# Reading a nanobody interface on a DUF4397 domain

The target, a DUF4397 domain-containing protein from Leptolyngbyaceae: MAAIYVVIHNQNDVAMSSINGELILVLVARDGAIEAQQPVDIRTATATFQDVPAGNYTIVARHPDLTPTETRYDVGVAENAILGVRYTYNEAQRRLLLIETEMRFLP

The starting nanobody (VHH): QLQLVESGGGLVQAGGSMRLSCAASGSIAGLSMGWHRQAPGKQRELVAAISGESTYYDDSVKGRFTISRDNTKNTVYLQMNSLKVEDTAVYYCARREIAEGPRTYWGQGTQVTVSS

Backbone model:
Amino acid sequence: MAAIYVVIHNQNDVAMSSINGELILVLVARDGAIEAQQPVDIRTATATFQDVPAGNYTIVARHPDLTPTETRYDVGVAENAILGVRYTYNEAQRRLLLIETEMRFLP
Amino acid sequence: QLQLVESGGGLVQAGGSMRLSCAASGSIAGLSMGWHRQAPGKQRELVAAISGESTYYDDSVKGRFTISRDNTKNTVYLQMNSLKVEDTAVYYCARREIAEGPRTYWGQGTQVTVSS
Repeated sequence: MAAIYVVIHNQNDVAMSSINGELILVLVARDGAIEAQQPVDIRTATATFQDVPAGNYTIVARHPDLTPTETRYDVGVAENAILGVRYTYNEAQRRLLLIETEMRFLP
Repeated sequence: QLQLVESGGGLVQAGGSMRLSCAASGSIAGLSMGWHRQAPGKQRELVAAISGESTYYDDSVKGRFTISRDNTKNTVYLQMNSLKVEDTAVYYCARREIAEGPRTYWGQGTQVTVSS
């Protein structure tokens, strides 16, 4: 089993959870099928997916007012691993700047 | 804890070039690293970041600055060309950790002063 941790920040590394009153949605797809989805937490702009199977994932950040409206990141998630993903946007332009990822293995 | 030590700052004339180095105390392979800067009276701002082979640059430095790393030397670099007076700041190497509570770890900083 593994875990996936996703966070959405603006260009100043501050949580950016909602636009026009609608929370940013995070989806995780495995082998082409949506495994889980949740809006980010309004306070921290995080989405966490605990106890997920290892495999090949597509992580998606989605909101109609973002550019692009969907941002996809393909990654293999190993057994006993925690995947962290940070999407960084320019908040005024709603434009994607950077995707950062790290994977940590549990002892 | 990963320790970061910046070097290479100093005084340079406008239009000149300078290369900053950030030596890390351990492996930086696969880590998100960056350079931030803080000018007098301003907030610290992200200048460039590197994660895997992907790079990011602030619009104010794009085309003039290049971030790179050498994983065999555990060192991150910032090549700064066509320097302007407004690039004057303290430059900080950063470990931009993406954990359950994302955190940024800083070096001590190195002063860059661009004179006209």

Residues are numbered sequentially along each chain, without an antibody numbering scheme. All structures here were computed, and every effect on binding was judged from how a prediction model rated the interface, with nothing measured.

The site lay mostly on the target's strands, taking in Tyr5, Val7 and His9, much of Ile82 to Thr88, and Leu97 to Arg104, with Asn12 and Asp13 in a loop. It mixed nonpolar surface with acidic and basic side chains. The nanobody met it chiefly through its binding loops, CDR1, CDR2 and CDR3. Each round made one mutation in the best design so far, which at first was the starting sequence.

## CDR3 and CDR2 around target Glu100

Round 1 made R96G in CDR3, and the design was far less likely to bind, by the model. Binder Arg96 had formed salt bridges with target Asp13 and Glu100, plus a backbone hydrogen bond to target Arg86. With glycine, the nanobody could not be placed reliably. Removing the side chain probably cost it a charged anchor, and may also have loosened the loop.

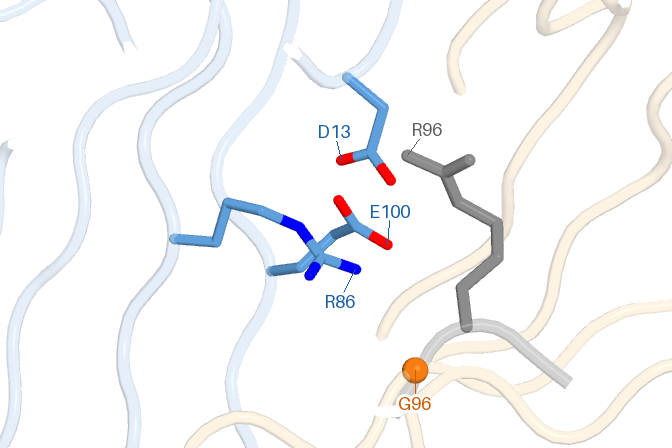
R96G beside target Asp13, Arg86 and Glu100, with the old side chain in gray, the new residue in orange and the target's residues in blue. In every panel, a dashed line is a polar contact in that particular model; the text follows the consensus of the predictions, so the two can differ.

Round 2 tried S51V in CDR2, with no clear predicted change. Binder Ser51 had rested against target Glu100 and hydrogen-bonded to the backbone of target Thr101. Valine, lacking a hydroxyl, kept only the packing. Hydrogen bonds appeared elsewhere, between the backbones of binder Leu46 and target Gln11 and from binder Thr104 to target Asp13, perhaps in compensation. Serine stayed.

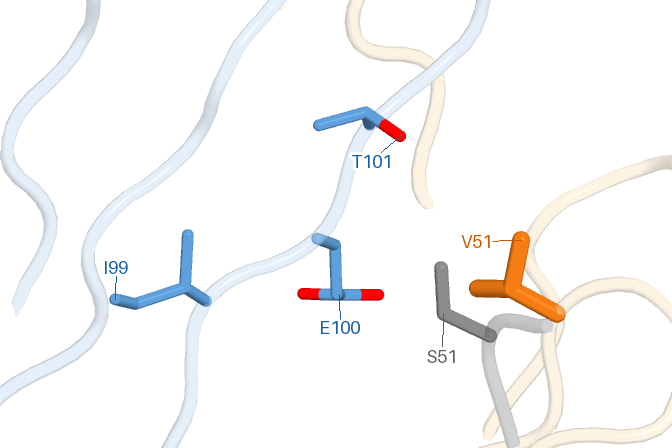
S51V with target Ile99, Glu100 and Thr101.

In round 3, I98L in CDR3 was about level by the score and was not kept. Binder Ile98 had lain across target Gly84 to Arg86 and Glu100 to Glu102. Leucine covered most of that patch, though it lost the contact with Val85 and the backbone hydrogen bond to Glu102. Nonpolar bulk seemed to matter more than the exact branching.

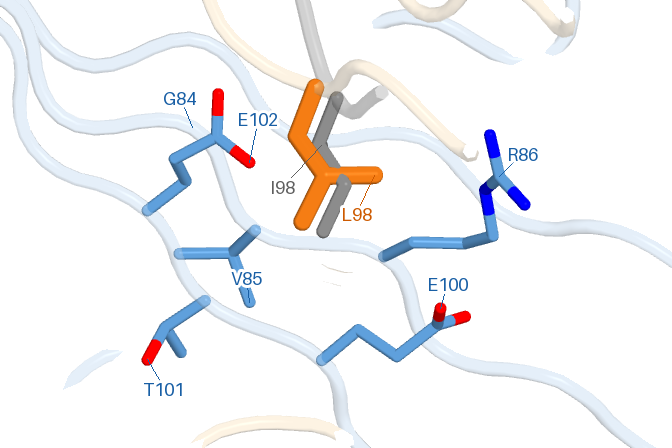
I98L against target Gly84 to Arg86 and Glu100 to Glu102.

Round 4 introduced S51K, and the modelled interface neither improved nor deteriorated. Lysine gave up serine's contacts and leaned on target Glu102 without forming a salt bridge. Binder Arg44 and Leu46 engaged target Asn12 and Gln11, respectively, while binder Ser32 lost its backbone hydrogen bond to Glu102. A positive charge near acidic residues brought no automatic benefit, and it was not adopted.

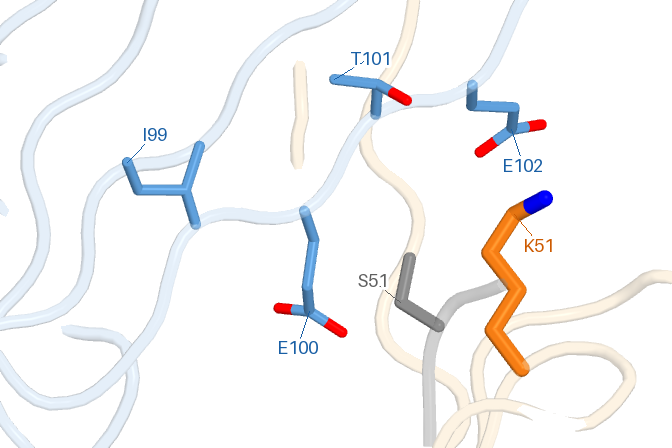
S51K alongside target Ile99 to Glu102.

With S51L in round 5, the design was about as likely to bind, by the model. Leucine only grazed target Glu100 and Thr101, and the shifts elsewhere matched those seen with lysine. Serine was retained, although the tolerance of valine, lysine and leucine suggested that its hydrogen bond was dispensable.

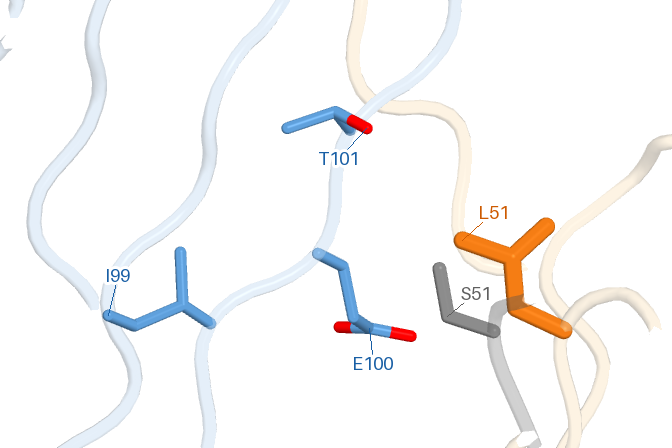
S51L near target Ile99, Glu100 and Thr101.

## CDR3 across the strands

Round 6 reversed a CDR3 charge with E100K, for neither a predicted gain nor a loss. The binder's Glu100 had only brushed target Tyr5, whereas lysine lay against target Arg104. Binder Ala99 gained packing on target Glu102, but binder Glu97 came close to that same acid and binder Ser32 lost its backbone bond to it. These shifts may have cancelled out, and the mutation was set aside.

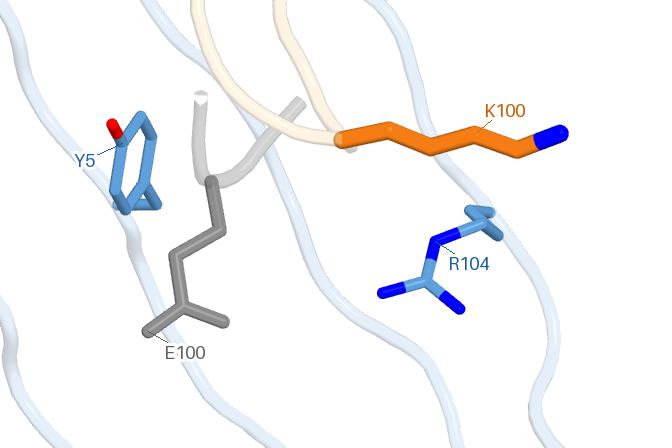
E100K with target Tyr5 and Arg104.

Round 7 reversed another charge with R96E and gave a large predicted loss. Where arginine had paired with target Asp13 and Glu100, glutamate offered a charge that both would be expected to repel. The model found no dependable binding arrangement, so there were no new contacts to inspect.

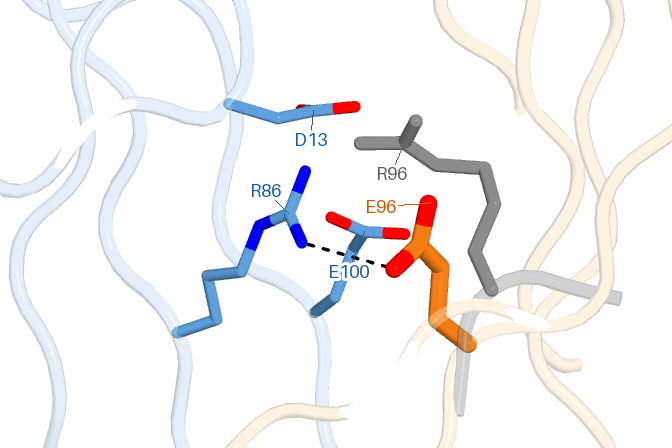
R96E with target Asp13, Arg86 and Glu100.

In round 8, I98K was far inferior by the score. Isoleucine had spanned the target strands carrying Gly84 and Thr101, but with lysine the nanobody's placement became uncertain. Since leucine had been tolerated, a likely cause was the cost of stripping water from a charged group in a closely packed spot.

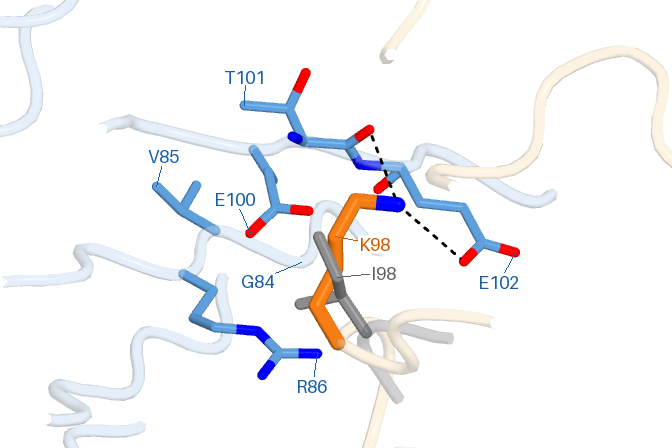
I98K at target Gly84 to Arg86 and Glu100 to Glu102.

Round 9 made A99L in CDR3, and the modelled interface improved. Alanine had scarcely reached target Tyr5. Leucine packed against target Tyr5, Ile82, Gly84, Glu102 and Arg104 and made a backbone hydrogen bond to Glu102, while binder Glu100 settled against Arg104. Filling this space apparently outweighed the loss of binder Ser32's backbone bond to Glu102 and of binder Pro102's contact with target His9. This became the best design so far.

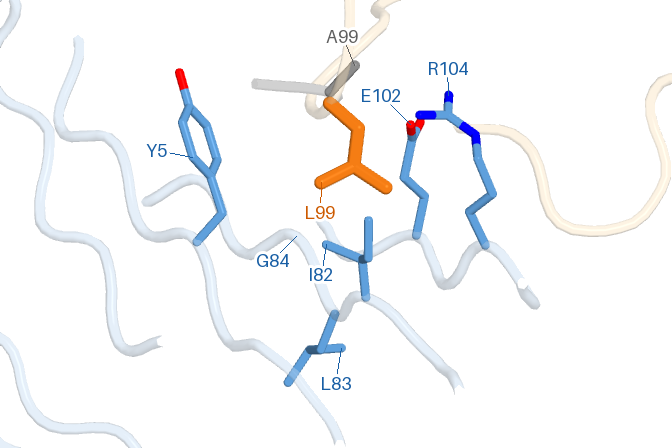
A99L among target Tyr5, Ile82, Gly84, Glu102 and Arg104.

Round 10 added R103G in CDR3, which tied with the A99L design by the score. Binder Arg103 had made only glancing contact with target His9 and Arg86, and glycine made no consistent contact at all. Binder Glu100 also lost its packing and salt bridge with target Arg104. These interactions appeared to contribute little, and the mutation was not carried forward.

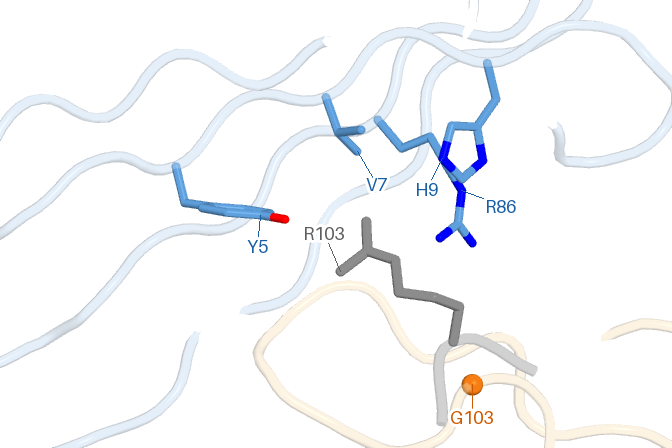
R103G near target Tyr5, Val7, His9 and Arg86.

## The target strand from Leu98 to Met103

Round 11 placed A49D in CDR2, and the modelled interface deteriorated sharply. Alanine had lightly touched target Leu98. Aspartate packed against it, but also brought a negative charge close to target Glu100. Binder Arg96 and Glu97 lost their backbone hydrogen bonds to target Arg86. Repulsion and this disturbance of CDR3 probably outweighed new packing by binder Leu31 on target Glu102 and binder Pro102 on target His9.

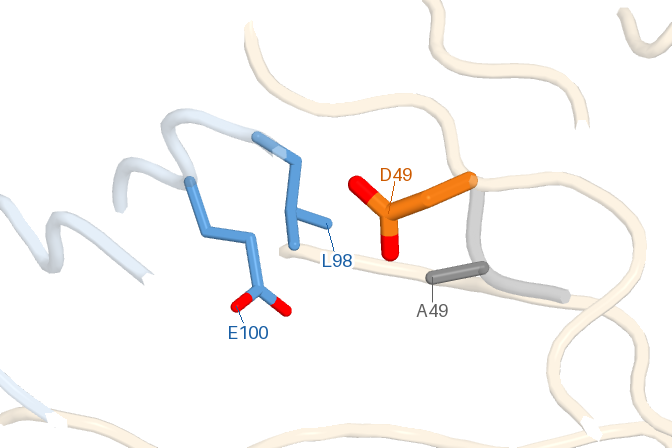
A49D beside target Leu98 and Glu100.

In round 12, E97A in CDR3 brought a predicted gain. Binder Glu97 had made a backbone hydrogen bond to target Arg86, whereas alanine only skimmed Arg86 and Glu102. Elsewhere, binder Gly30 formed a backbone hydrogen bond with target Met103, and binder Leu31 and Pro102 packed against target Glu102 and His9, respectively, although binder Glu100 lost its packing on target Arg104.

Alanine's own contacts did not explain the result. Removing a negative charge near the acidic strand may have let the loops settle. E97A joined A99L in the best design so far.

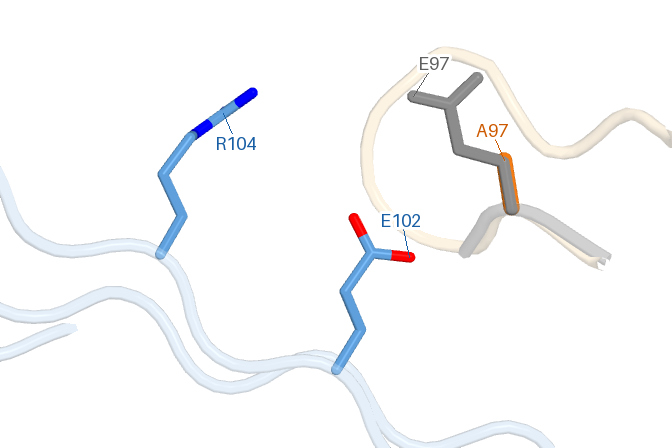
E97A with target Glu102 and Arg104.

Round 13 tested R96K, which was less likely to bind, by the model. Lysine preserved the salt bridges to target Asp13 and Glu100 and the backbone bond to Arg86, and it also packed against Glu100. Binder Pro102 gained contact with target Tyr5, but binder Gly30 and Leu31 lost theirs with target Met103 and Glu102. The loss was milder than with glycine or glutamate, suggesting that charge did much of the work and that arginine's longer reach and flat guanidinium group supplied the rest.

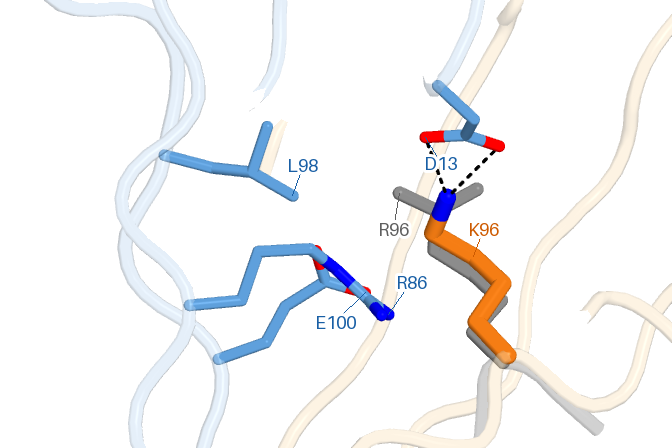
R96K among target Asp13, Arg86, Leu98 and Glu100.

Round 14 made S32P in CDR1, and the result was superior by the score. Serine had hydrogen-bonded to target Glu100 and packed against it. Proline gave up that bond and rested on both Glu100 and Glu102, while the backbone bond between binder Gly30 and target Met103 disappeared. Proline's ring restricts the backbone, so it may have held CDR1 in a suitable shape as well as broadening the contact. S32P was carried forward with E97A and A99L.

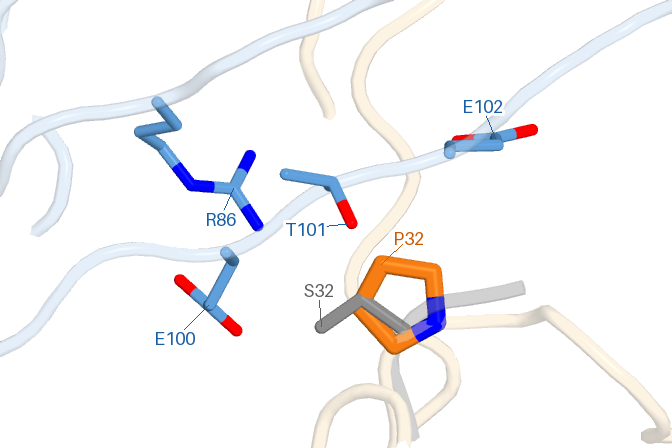
S32P with target Arg86, Glu100, Thr101 and Glu102.

## CDR3 beside target Ile82 to Thr88

In round 15, L99W left the modelled interface about as good as before. Tryptophan covered much the same target patch as leucine, adding Leu83 and dropping Met103. Binder Pro32 reached target Thr101, and binder Pro102 traded target Val7 for Asp13. Binder Ile98, however, lost target Val85, and binder Arg95 approached the like charge of target Arg104. The larger ring seemed to fit without net benefit, so leucine stayed.

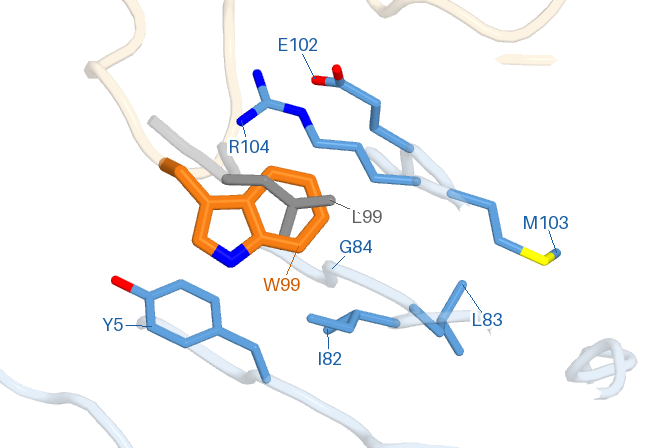
L99W against target Tyr5, Ile82 to Gly84 and Glu102 to Arg104.

Round 16 tried R96T, and the predicted loss was large. Threonine hydrogen-bonded to target Arg86 and packed against it, but the salt bridges to target Asp13 and Glu100 were gone. Arginine had sat close to the like charge of Arg86, yet relieving that repulsion was apparently worth much less than pairing with the acids.

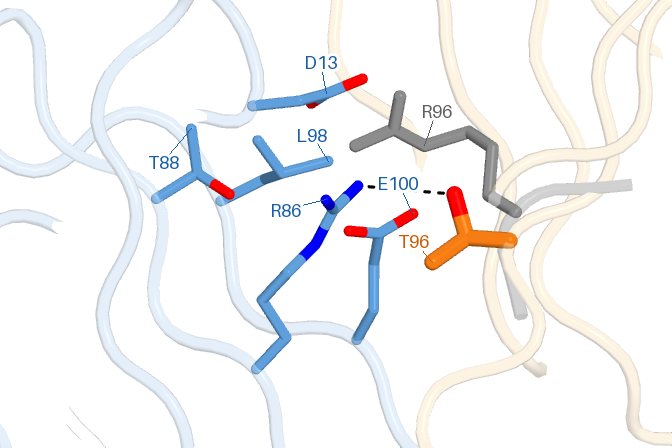
R96T with target Asp13, Arg86, Thr88, Leu98 and Glu100.

## The target's leucine pair and N-terminal strand

Round 17 made Y56F in CDR2, with essentially no predicted change. Phenylalanine lay against target Leu97 and Leu98 just as tyrosine had, which suggested that the hydroxyl added little on this nonpolar patch. Tyrosine remained in the best design so far.

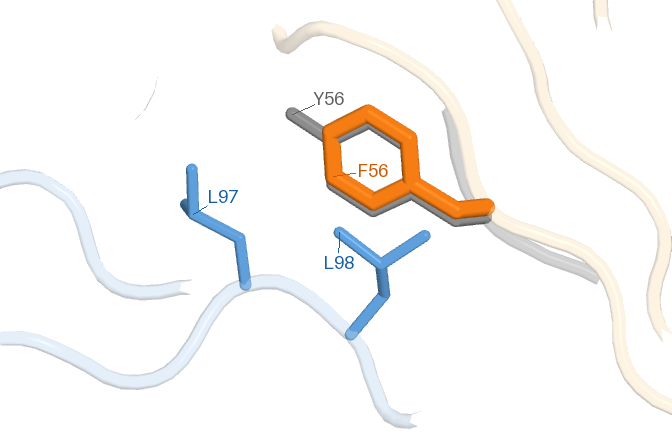
Y56F against target Leu97 and Leu98.

Round 18 made Y56M, which was inferior by the score. Methionine still reached target Leu97 and Leu98, but Leu46 in the binder's framework lost its contact with Leu98. A flexible chain probably supported this nonpolar cluster less well than the rigid ring of tyrosine or phenylalanine.

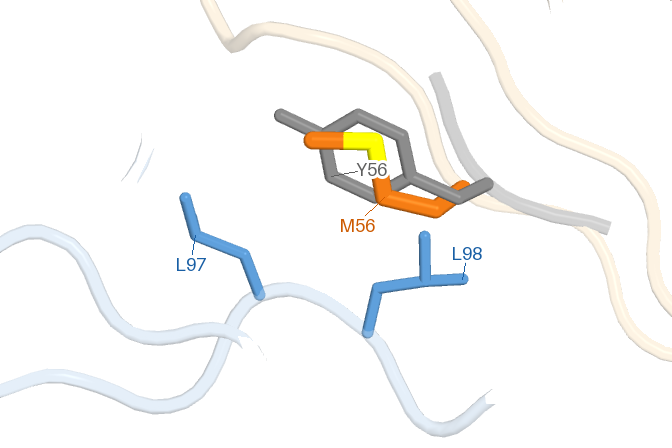
Y56M beside target Leu97 and Leu98.

In round 19, P102Y in CDR3 produced a predicted loss. Proline had nestled against target Tyr5, Val7 and His9. Tyrosine, despite its size, found no lasting contact with the target, and binder Ile98 lost its packing on Tyr5. The compact proline may have both fitted this surface and shaped the loop for its neighbors.

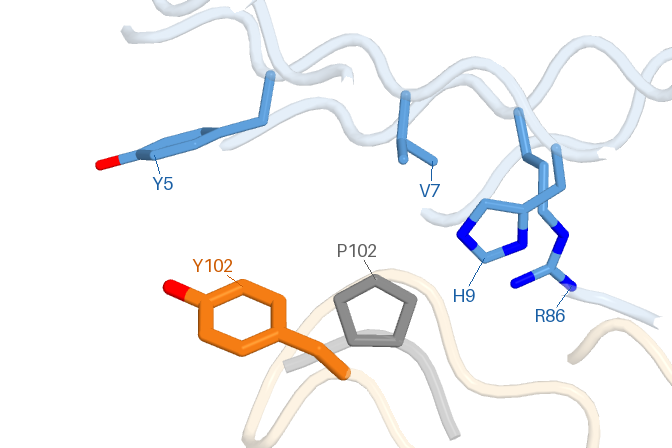
P102Y near target Tyr5, Val7, His9 and Arg86.

## The interface as a whole

The best design overall was S32P+E97A+A99L. By the model, it was far more likely to bind than the starting nanobody, and its interface was predicted with confidence.

Its sequence: QLQLVESGGGLVQAGGSMRLSCAASGSIAGLPMGWHRQAPGKQRELVAAISGESTYYDDSVKGRFTISRDNTKNTVYLQMNSLKVEDTAVYYCARRAILEGPRTYWGQGTQVTVSS

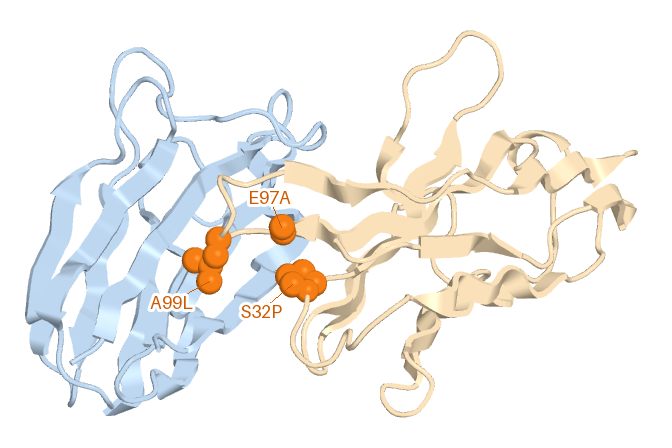
The whole final complex, with the target in pale blue, the binder in pale orange and the side chains of S32P+E97A+A99L as orange spheres.

The predictions favored an interface carried mainly by CDR3. Binder position 96 needed a long, positive side chain to pair with target Asp13 and Glu100, with arginine preferred over lysine. Position 98 suited isoleucine or leucine lying across the strands. Position 99 did best with a large nonpolar residue, leucine or tryptophan, against target Tyr5, Ile82 and Gly84, and proline suited position 102. Binder Arg95 also formed a salt bridge with target Glu102, though no mutation tested its importance.

Around that core, the model preferred proline to serine at binder position 32, alanine to glutamate at 97, and an aromatic ring at 56 against the target's leucines. Binder positions 51, 100 and 103 tolerated the substitutions tried.

The predictions argued most strongly against an acid at binder position 49 or 96, near target Glu100, a short uncharged residue at 96, and lysine in the packed site at 98. They also disfavored methionine at 56 and tyrosine at 102.